Q: The target is a bacterial MepB family protein: MIAIPNFLYKTNELVFNKLGLEIKSISLEKESADYNPCQLLLNEKKALFRTAKITPTKTGQFVTLWKRIPKGPIAPFAIEDNFDLVIINTETENHFGQFVFPKSILIEKGIFSTALKEGKRAIRVYPPWDKTTSKQAQQTQQWQLKYFMVIPFEKDVASQLYF

The starting binder is an antibody Fv: VH: EVQLVQSGAEVKKPGSSVKVSCKASGGSLRKYIISWVRQAPGQGLEWMGGIILLLDTTNYAQKFQGRVTITADESTSTAYMELSSLRSEDTAVYYCARFALSYSASKEDGPSWGQGTLVTVSS VL: NFMLTQPHSVSESPGKTVTISCTRSSGSIGNNFVYWYQQRPGSAPTTVIYRNSNRPSGVPDRFSGSIDSSSNSASLTISGLKTEDEADYYCQSGGDSIVELVFGGGTKLTVL

This is the structural model for those sequences.
Amino acid sequence: MIAIPNFLYKTNELVFNKLGLEIKSISLEKESADYNPCQLLLNEKKALFRTAKITPTKTGQFVTLWKRIPKGPIAPFAIEDNFDLVIINTETENHFGQFVFPKSILIEKGIFSTALKEGKRAIRVYPPWDKTTSKQAQQTQQWQLKYFMVIPFEKDVASQLYF
Amino acid sequence: EVQLVQSGAEVKKPGSSVKVSCKASGGSLRKYIISWVRQAPGQGLEWMGGIILLLDTTNYAQKFQGRVTITADESTSTAYMELSSLRSEDTAVYYCARFALSYSASKEDGPSWGQGTLVTVSS
Amino acid sequence: NFMLTQPHSVSESPGKTVTISCTRSSGSIGNNFVYWYQQRPGSAPTTVIYRNSNRPSGVPDRFSGSIDSSSNSASLTISGLKTEDEADYYCQSGGDSIVELVFGGGTKLTVL
């Protein structure tokens, strides 16, 4: 039995336990604590975990998604980094849900780096309750929502994202 | 240091096919982009297509779509490019190149190039 | 879906500095990493700059690469020109897919 950080209690109870996903290990990240950054081993799946934040002047929710190069600068995650998926929780006063992004879509969308293109150090996510008005934000929301589930979730939807 | 060693020169008739190999000596293909690039006499470099084994991804330039097939055999560290329905304008030197996928931790000094394979298409 | 345009030829005297441009027709030059290759007659290309500005081992520090977002271009600069630098030079960018490469038309450098 490992100690579960307070910010994961709700997700562990409402998502992981209901899907039969056991947290085998947790590694807390030292920087950007406001986004609850940690690395999870869920059964055999390696996941990056973040909590996105609402910002006052922009639609959507902001989240950092970078790694610290030892003795160096921050960098985007890259294709060679050993993770299967990225979990980003989103929450408002009245809503709770999460994005479950496989590494492949993050590479395709230029968020994770390859030799041909540098990725991003932070992203904005658009849950269904955030009304997007710009074409860029609407296009981003459209592809992101394919990887989104509301909590409490429909089991078929959650199973497709995690399995 | 990794060397890309390509198969030897070939003379082909119009309408036939050619299959060029590219072996990574002392290296792997799995976490790399393997690209095929050709150069007709006196002309520039022209991308034909590429493959990433790790992602099971292959893509071809529109000009060659339907005539080119790129494959790889990870166990032999060898990539292949097959061009069918050959015409005289397909006479060129065909190169393979290997790009590391790694952005931040690579010991690689940029992409490596094979020595080139001359394919001559004549009747 | 974009092109990279290079001058057809450039020339300069030994000891001087030359800059070869590589201009992207649409979308930002910064969207993808730019590579530079040197090709001597009868030889395969060799990499002189990777990922915008990095030099492989063995490439002299008189070779440098840069990106200029205002002109939407990349540049290869060769200072202290030597006669051995006489070659064709190609820029190359990543394209729209994760495997796609886009090559410039090439520049013949003559060292007079």
């Amino acid at each position: 039995m490992i100690a579960i950080p307070n910010f994961l209690y709700k997700t562990n109870e409402l998502v992981f336990n209901k899907l039969g996903l056991e947290i085998k290990s947790i590694s807390l990240e030292k920087e950007s604590a406001d986004y609850n950054p940690c690395q999870l081993l869920l059964n055999e799946k390696k996941a990056l975990f973040r909590t996105a934040k609402i910002t006052p002047t922009k639609t959507g929710q902001f989240v950092t998604l970078w790694k610290r190069i030892p003795k160096g600068p921050i960098a985007p995650f890259a294709i060679e980094d050993n993770f299967d998926l990225v979990i980003i929780n989103t929450e408002t006063e009245n809503h709770f849900g999460q994005f479950v992004f496989p590494k492949s879509i993050l590479i395709e969308k230029g968020i994770f780096s390859t030799a041909l293109k540098e990725g991003k150090r932070a992203i904005r996510v658009y849950p269904p309750w955030d009304k997007t008005t710009s074409k860029q934000a609407q296009q981003t929301q459209q592809w992101q929502l394919k990887y989104f589930m509301v909590i409490p979730f429909e089991k078929d939807v959650a199973s497709q994202l995690y399995f | 240091e990794v060397q890309l060693v390509q198969s030897g020169a070939e003379v082909k008739k119009p309408g036939s096919s050619v299959k060029v190999s590219c072996k990574a000596s002392g290296g792997s293909l799995r976490k790399y982009i393997i690209s095929w690039v050709r150069q007709a006499p006196g002309q520039g470099l022209e991308w034909m297509g590429g493959i990433i084994l790790l992602l099971d991804t292959t893509n071809y330039a529109q000009k060659f779509q339907g005539r080119v097939t790129i494959t790889a055999d990870e166990s032999t560290s060898t990539a292949y490019m097959e061009l069918s329905s050959l015409r005289s304008e397909d006479t060129a030197v065909y190169y393979c190149a290997r790009f590391a996928l790694s952005y931040s931790a690579s010991k690689e000094d940029g992409p490596s190039w094979g020595q080139g394979t001359l394919v001559t298409v004549s009747s | 879906n974009f092109m990279l345009t290079q001058p057809h030829s450039v020339s300069e005297s030994p000891g001087k500095t030359v800059t070869i441009s590589c201009t992207r027709s649409s979308g930002s030059i910064g969207n993808n990493f730019v590579y530079w290759y040197q090709q001597r007659p009868g030889s395969a290309p060799t990499t002189v700059i990777y990922r915008n500005s990095n030099r492989p081992s063995g490439v002299p520090d008189r070779f440098s690469g840069s990106i200029d977002s205002s002109s939407n271009s990349a540049s290869l600069t060769i200072s202290g020109l030597k006669t051995e630098d006489e070659a064709d030079y190609y820029c190359q960018s990543g394209g729209d897919s994760i495997v796609e490469l886009v090559f410039g038309g090439g520049t013949k450098l003559t060292v007079l």

Where do they meet?

A: Mainly at two target loops, around I79 and L116. I'll mark binder residues HC or LC for heavy or light chain, numbered sequentially along each. HC L54, L55 and L101 lie against target I79, while both chains surround target L116. The structures are computed, and each effect comes from comparing predicted interfaces, with nothing measured. Each round is judged against the baseline, the best design so far.

Q: What does LC F33→W do?

A: LC F33 lies along target A115 through E118 and shares a backbone hydrogen bond with L116. The variant is expected to be a much weaker binder. It has no reliable pose, but the larger ring may not fit against this loop.

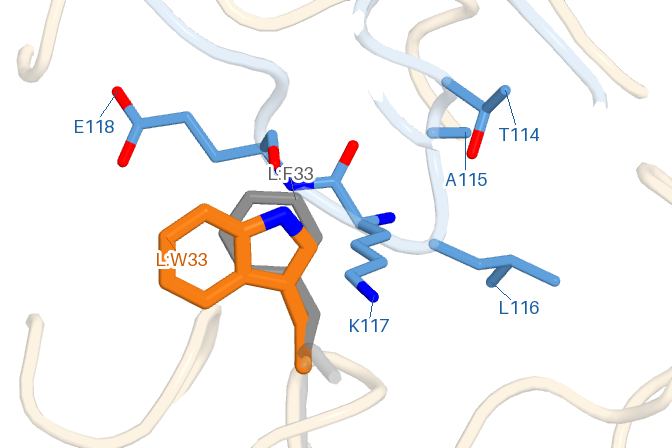
LC F33→W beside target T114 through E118, with the old side chain gray, the new one orange and target residues blue. Dashes in these pictures mark polar contacts in a single prediction; the text follows the consensus of the predictions, so the two can differ.

Q: And LC N32→D?

A: LC N32 only grazes target L116 and K117. With aspartate, a much weaker binder is expected. The complex is too uncertain to show why, though a charge may be costly beside the hydrophobic leucine.

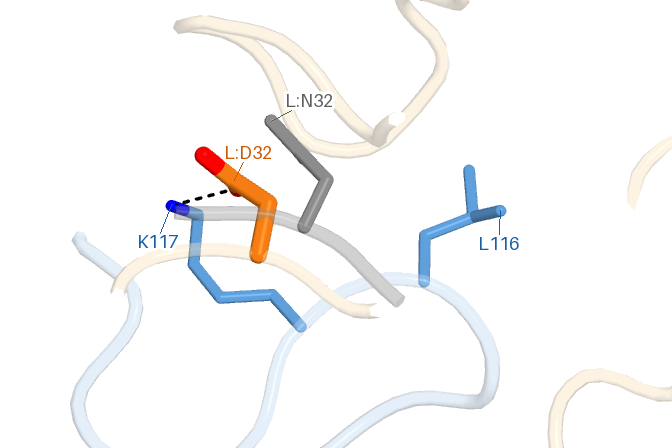
LC N32→D near target L116 and K117.

Q: What about LC F33→D with LC I98→W?

A: LC F33 covers the target's L116 loop, and LC I98 brushes target I107 and L116. Together the mutations are expected to give a far weaker binder, with no dependable placement. Losing the ring plausibly hurts, but neither mutation can be blamed alone.

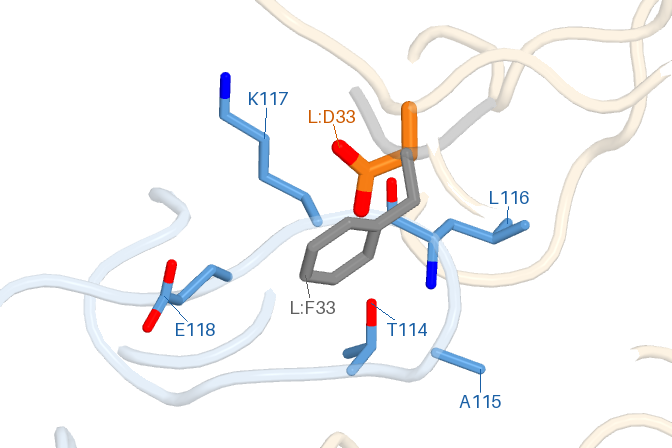
LC F33→D alongside target T114 through E118.

Q: How does HC S104→E fare?

A: The serine hydrogen-bonds to target K67. Predicted binding is about the same, so the baseline stays. Glutamate forms a salt bridge with target K67, rests against E80 and makes a backbone hydrogen bond to it, while HC L101 and Y103 gain contact with target T114. Repulsion from target E80 and D81 may cancel those gains.

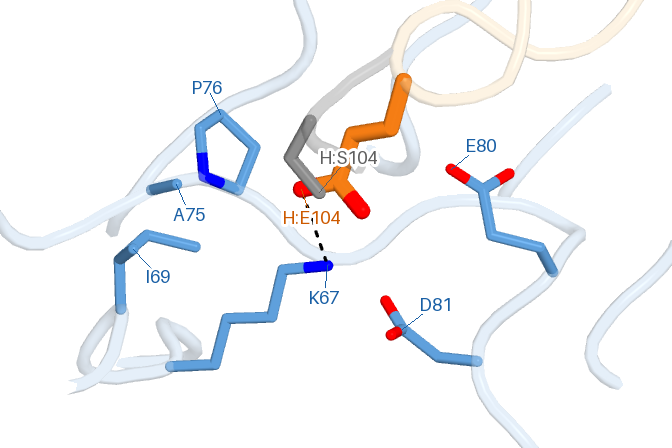
HC S104→E among target residues including K67, E80 and D81.

Q: Suppose HC S102→G is paired with LC N32→D?

A: HC S102 touches and hydrogen-bonds to target E80, while LC N32 skims target L116 and K117. This design is expected to be a much weaker binder, and its pose is uncertain. LC N32→D caused a large drop alone, so the round says little about glycine.

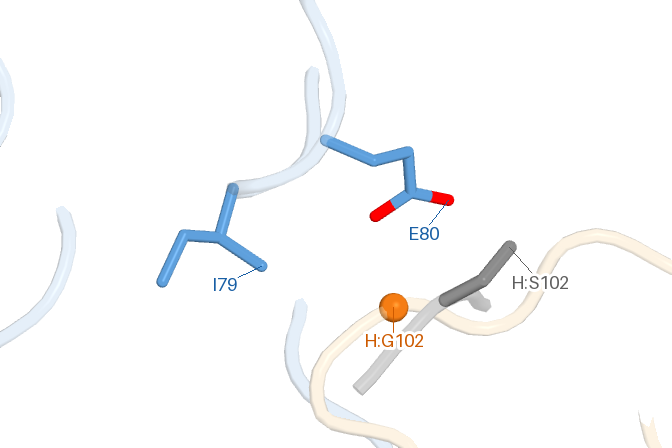
HC S102→G beside target I79 and E80.

Q: And HC S104→T with LC Y35→P?

A: HC S104 hydrogen-bonds to target K67, and LC Y35 to the backbone of target A115. The pair is expected to bind about as well as the baseline and is not kept. Threonine just reaches target E80, proline makes no consistent contact, and LC L101 leaves target L116. The contacts don't explain why these losses cost so little.

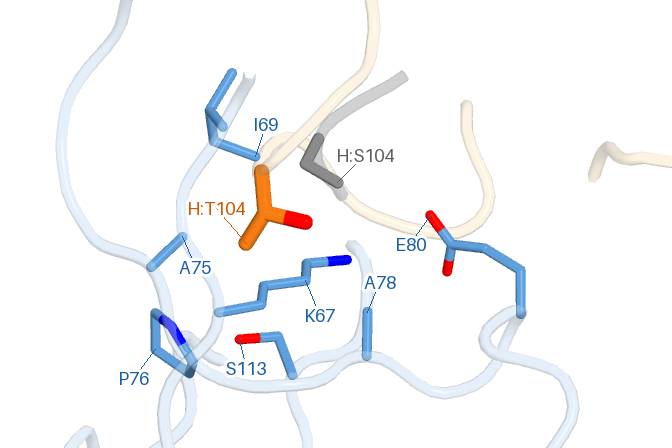
HC S104→T near target K67, A78 and E80.

Q: What happens with HC F99→K?

A: HC F99 sits against target L116. Expected binding is essentially unchanged, and phenylalanine stays. Lysine still meets target L116, perhaps with its hydrocarbon stem standing in for the ring, although LC L101 loses that residue and HC S102 loses its hydrogen bond to target E80.

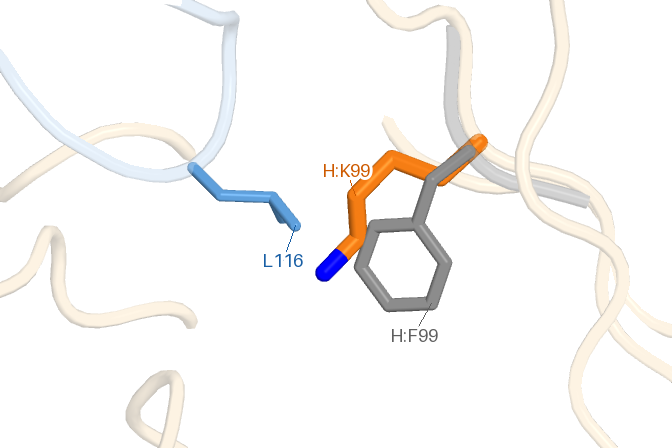
HC F99→K at target L116, with the old binder overlaid on the new pose.

Q: What about LC N32→Q?

A: The asparagine lightly touches target L116 and K117. Neither a stronger nor a weaker binder is expected, so the baseline holds. Glutamine keeps the same faint contacts, suggesting that either neutral amide suits this spot.

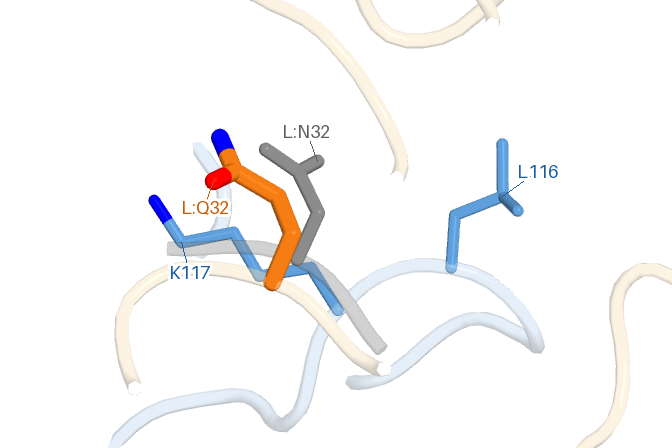
LC N32→Q next to target L116 and K117.

Q: And HC L55→D?

A: This CDR-H2 leucine rests on target I79. The variant is expected to be a weaker binder. It cannot be placed with confidence, but a carboxylate is probably a poor partner for that hydrophobic surface.

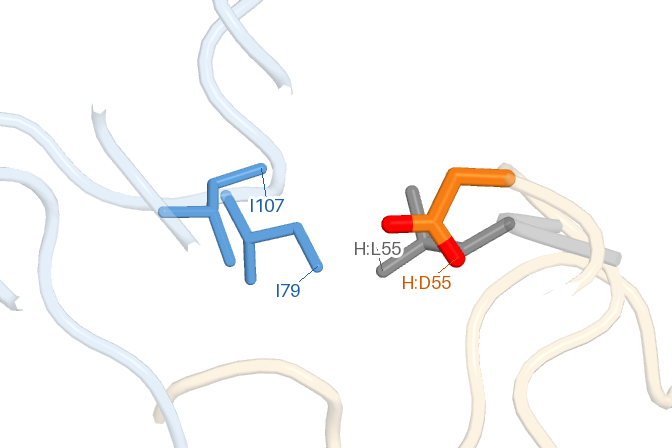
HC L55→D with target I79 and I107.

Q: How about LC N32→K?

A: LC N32 sits at the fringe of target L116 and K117. Lysine is expected to make a weaker binder. It presses against target K117, possibly bringing like charges together. With aspartate also unfavorable and glutamine tolerated, the position seems to prefer no charge.

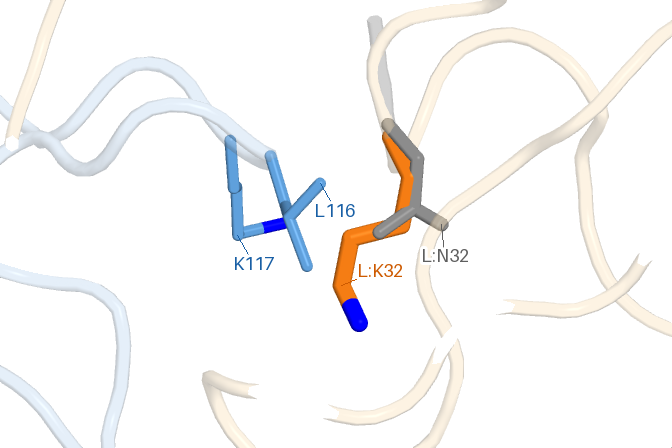
LC N32→K beside target L116 and K117.

Q: What does HC I33→L do?

A: This CDR-H1 isoleucine lies against target L116. The variant is expected to be a stronger binder and becomes the baseline. Leucine itself only grazes target L116, but HC Y103 now meets target T114, LC R51 meets target A115, and HC S104 gains a backbone hydrogen bond to target E80. Moving the side chain's branch point may let neighboring loops settle closer.

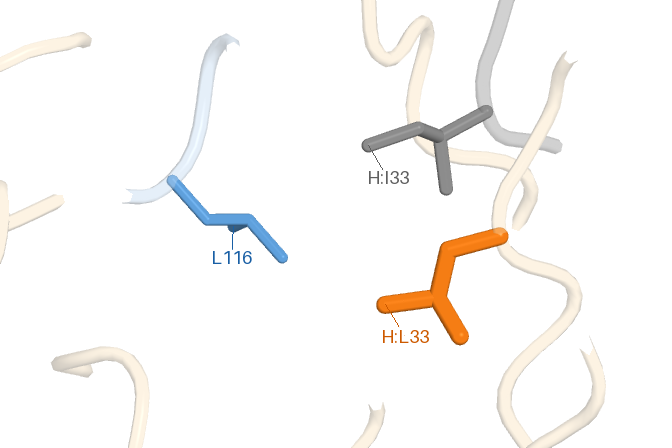
HC I33→L at target L116.

Q: From there, what about HC S102→F?

A: The serine hydrogen-bonds to target E80. A weaker binder is expected, so serine stays. Phenylalanine leans on target I79 and E80, but that packing apparently fails to make up for the lost hydrogen bond.

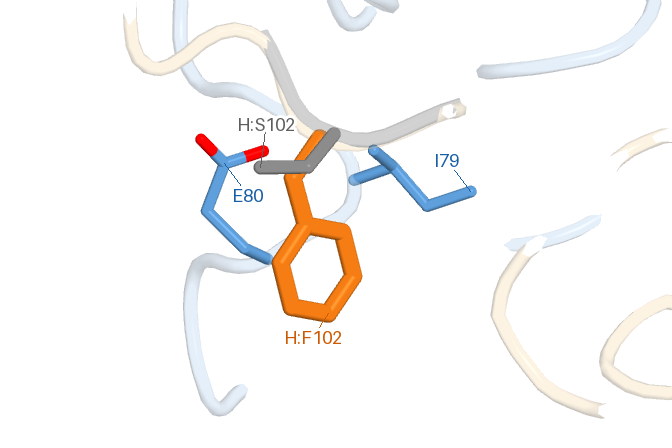
HC S102→F near target I79 and E80.

Q: And HC S104→Y?

A: In this baseline, the serine makes a backbone hydrogen bond to target E80. Tyrosine is expected to give a stronger binder and is carried forward. It keeps that bond and spreads across target K67, A78 and E80, while HC L101 gains contact with target L116. The ring probably covers surface that threonine cannot reach, without glutamate's charge.

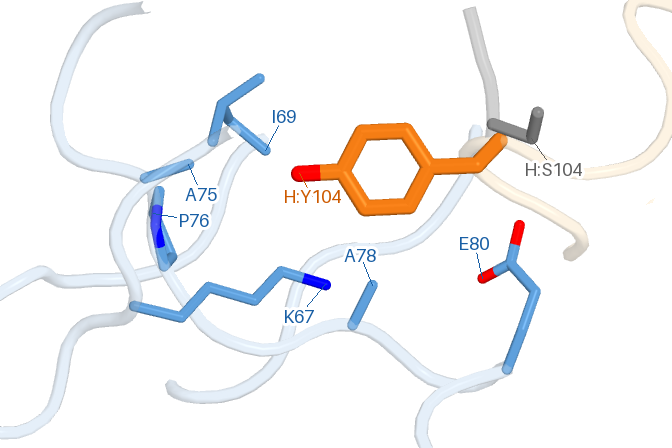
HC S104→Y among target residues including K67, A78 and E80.

Q: What about HC L55→I with LC F33→H?

A: HC L55 now rests on the target helix at S104 and I107, and LC F33 still lines target A115 through E118. The pair is expected to make a stronger binder, and both are kept. Isoleucine extends its contacts to target E108. Histidine touches less of the loop but stays on target L116 and hydrogen-bonds to the A115 backbone. HC T57 also gains a hydrogen bond to target E108, and LC I98 settles against target I107. Better helix packing, the compact polar ring or both could be responsible.

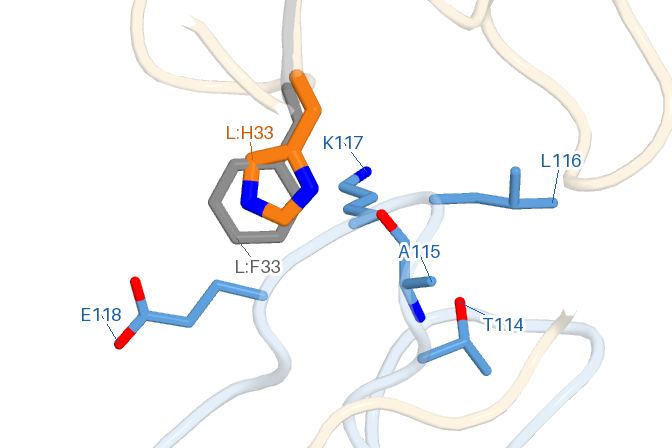
LC F33→H beside target T114 through E118.

Q: Which design is best overall?

A: The one carrying HC I33→L, HC L55→I, HC S104→Y and LC F33→H. Its interface is confidently predicted, and it is expected to be a much stronger binder than the start.

Its sequence is: VH: EVQLVQSGAEVKKPGSSVKVSCKASGGSLRKYLISWVRQAPGQGLEWMGGIILLIDTTNYAQKFQGRVTITADESTSTAYMELSSLRSEDTAVYYCARFALSYYASKEDGPSWGQGTLVTVSS VL: NFMLTQPHSVSESPGKTVTISCTRSSGSIGNNHVYWYQQRPGSAPTTVIYRNSNRPSGVPDRFSGSIDSSSNSASLTISGLKTEDEADYYCQSGGDSIVELVFGGGTKLTVL

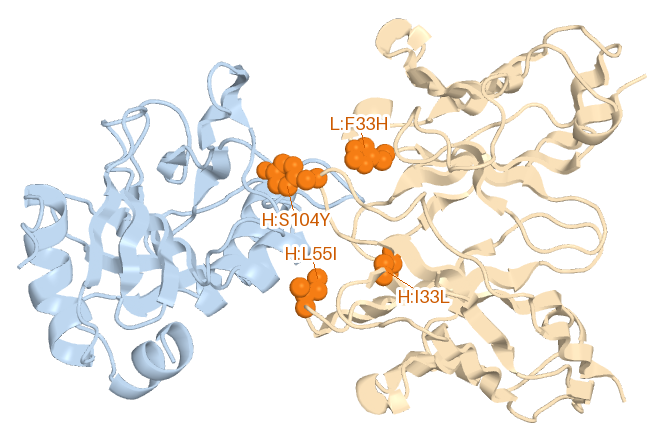
The whole final complex, with the target pale blue, the binder pale orange and side chains that differ from the start as orange spheres.

Q: So what does this target want from a binder?

A: The predictions favor hydrophobic cover for target L116, from HC L33, F99 and L101, and for target I79, from HC L54 and L101. At the target helix, they favor aliphatic side chains such as HC I55 and LC I98, with HC T57 as a polar partner for target E108. Near target E80, they prefer a small hydrogen-bonding residue at HC 102 and tyrosine at HC 104. LC 33 appears to suit a ring of modest size, and LC 32 a neutral amide. HC 99 and LC 35 seem more tolerant.

They disfavor charge at LC 32, aspartate at HC 55, tryptophan at LC 33 and phenylalanine at HC 102. A salt bridge to target K67 brings no predicted gain, probably because acidic residues lie so close by.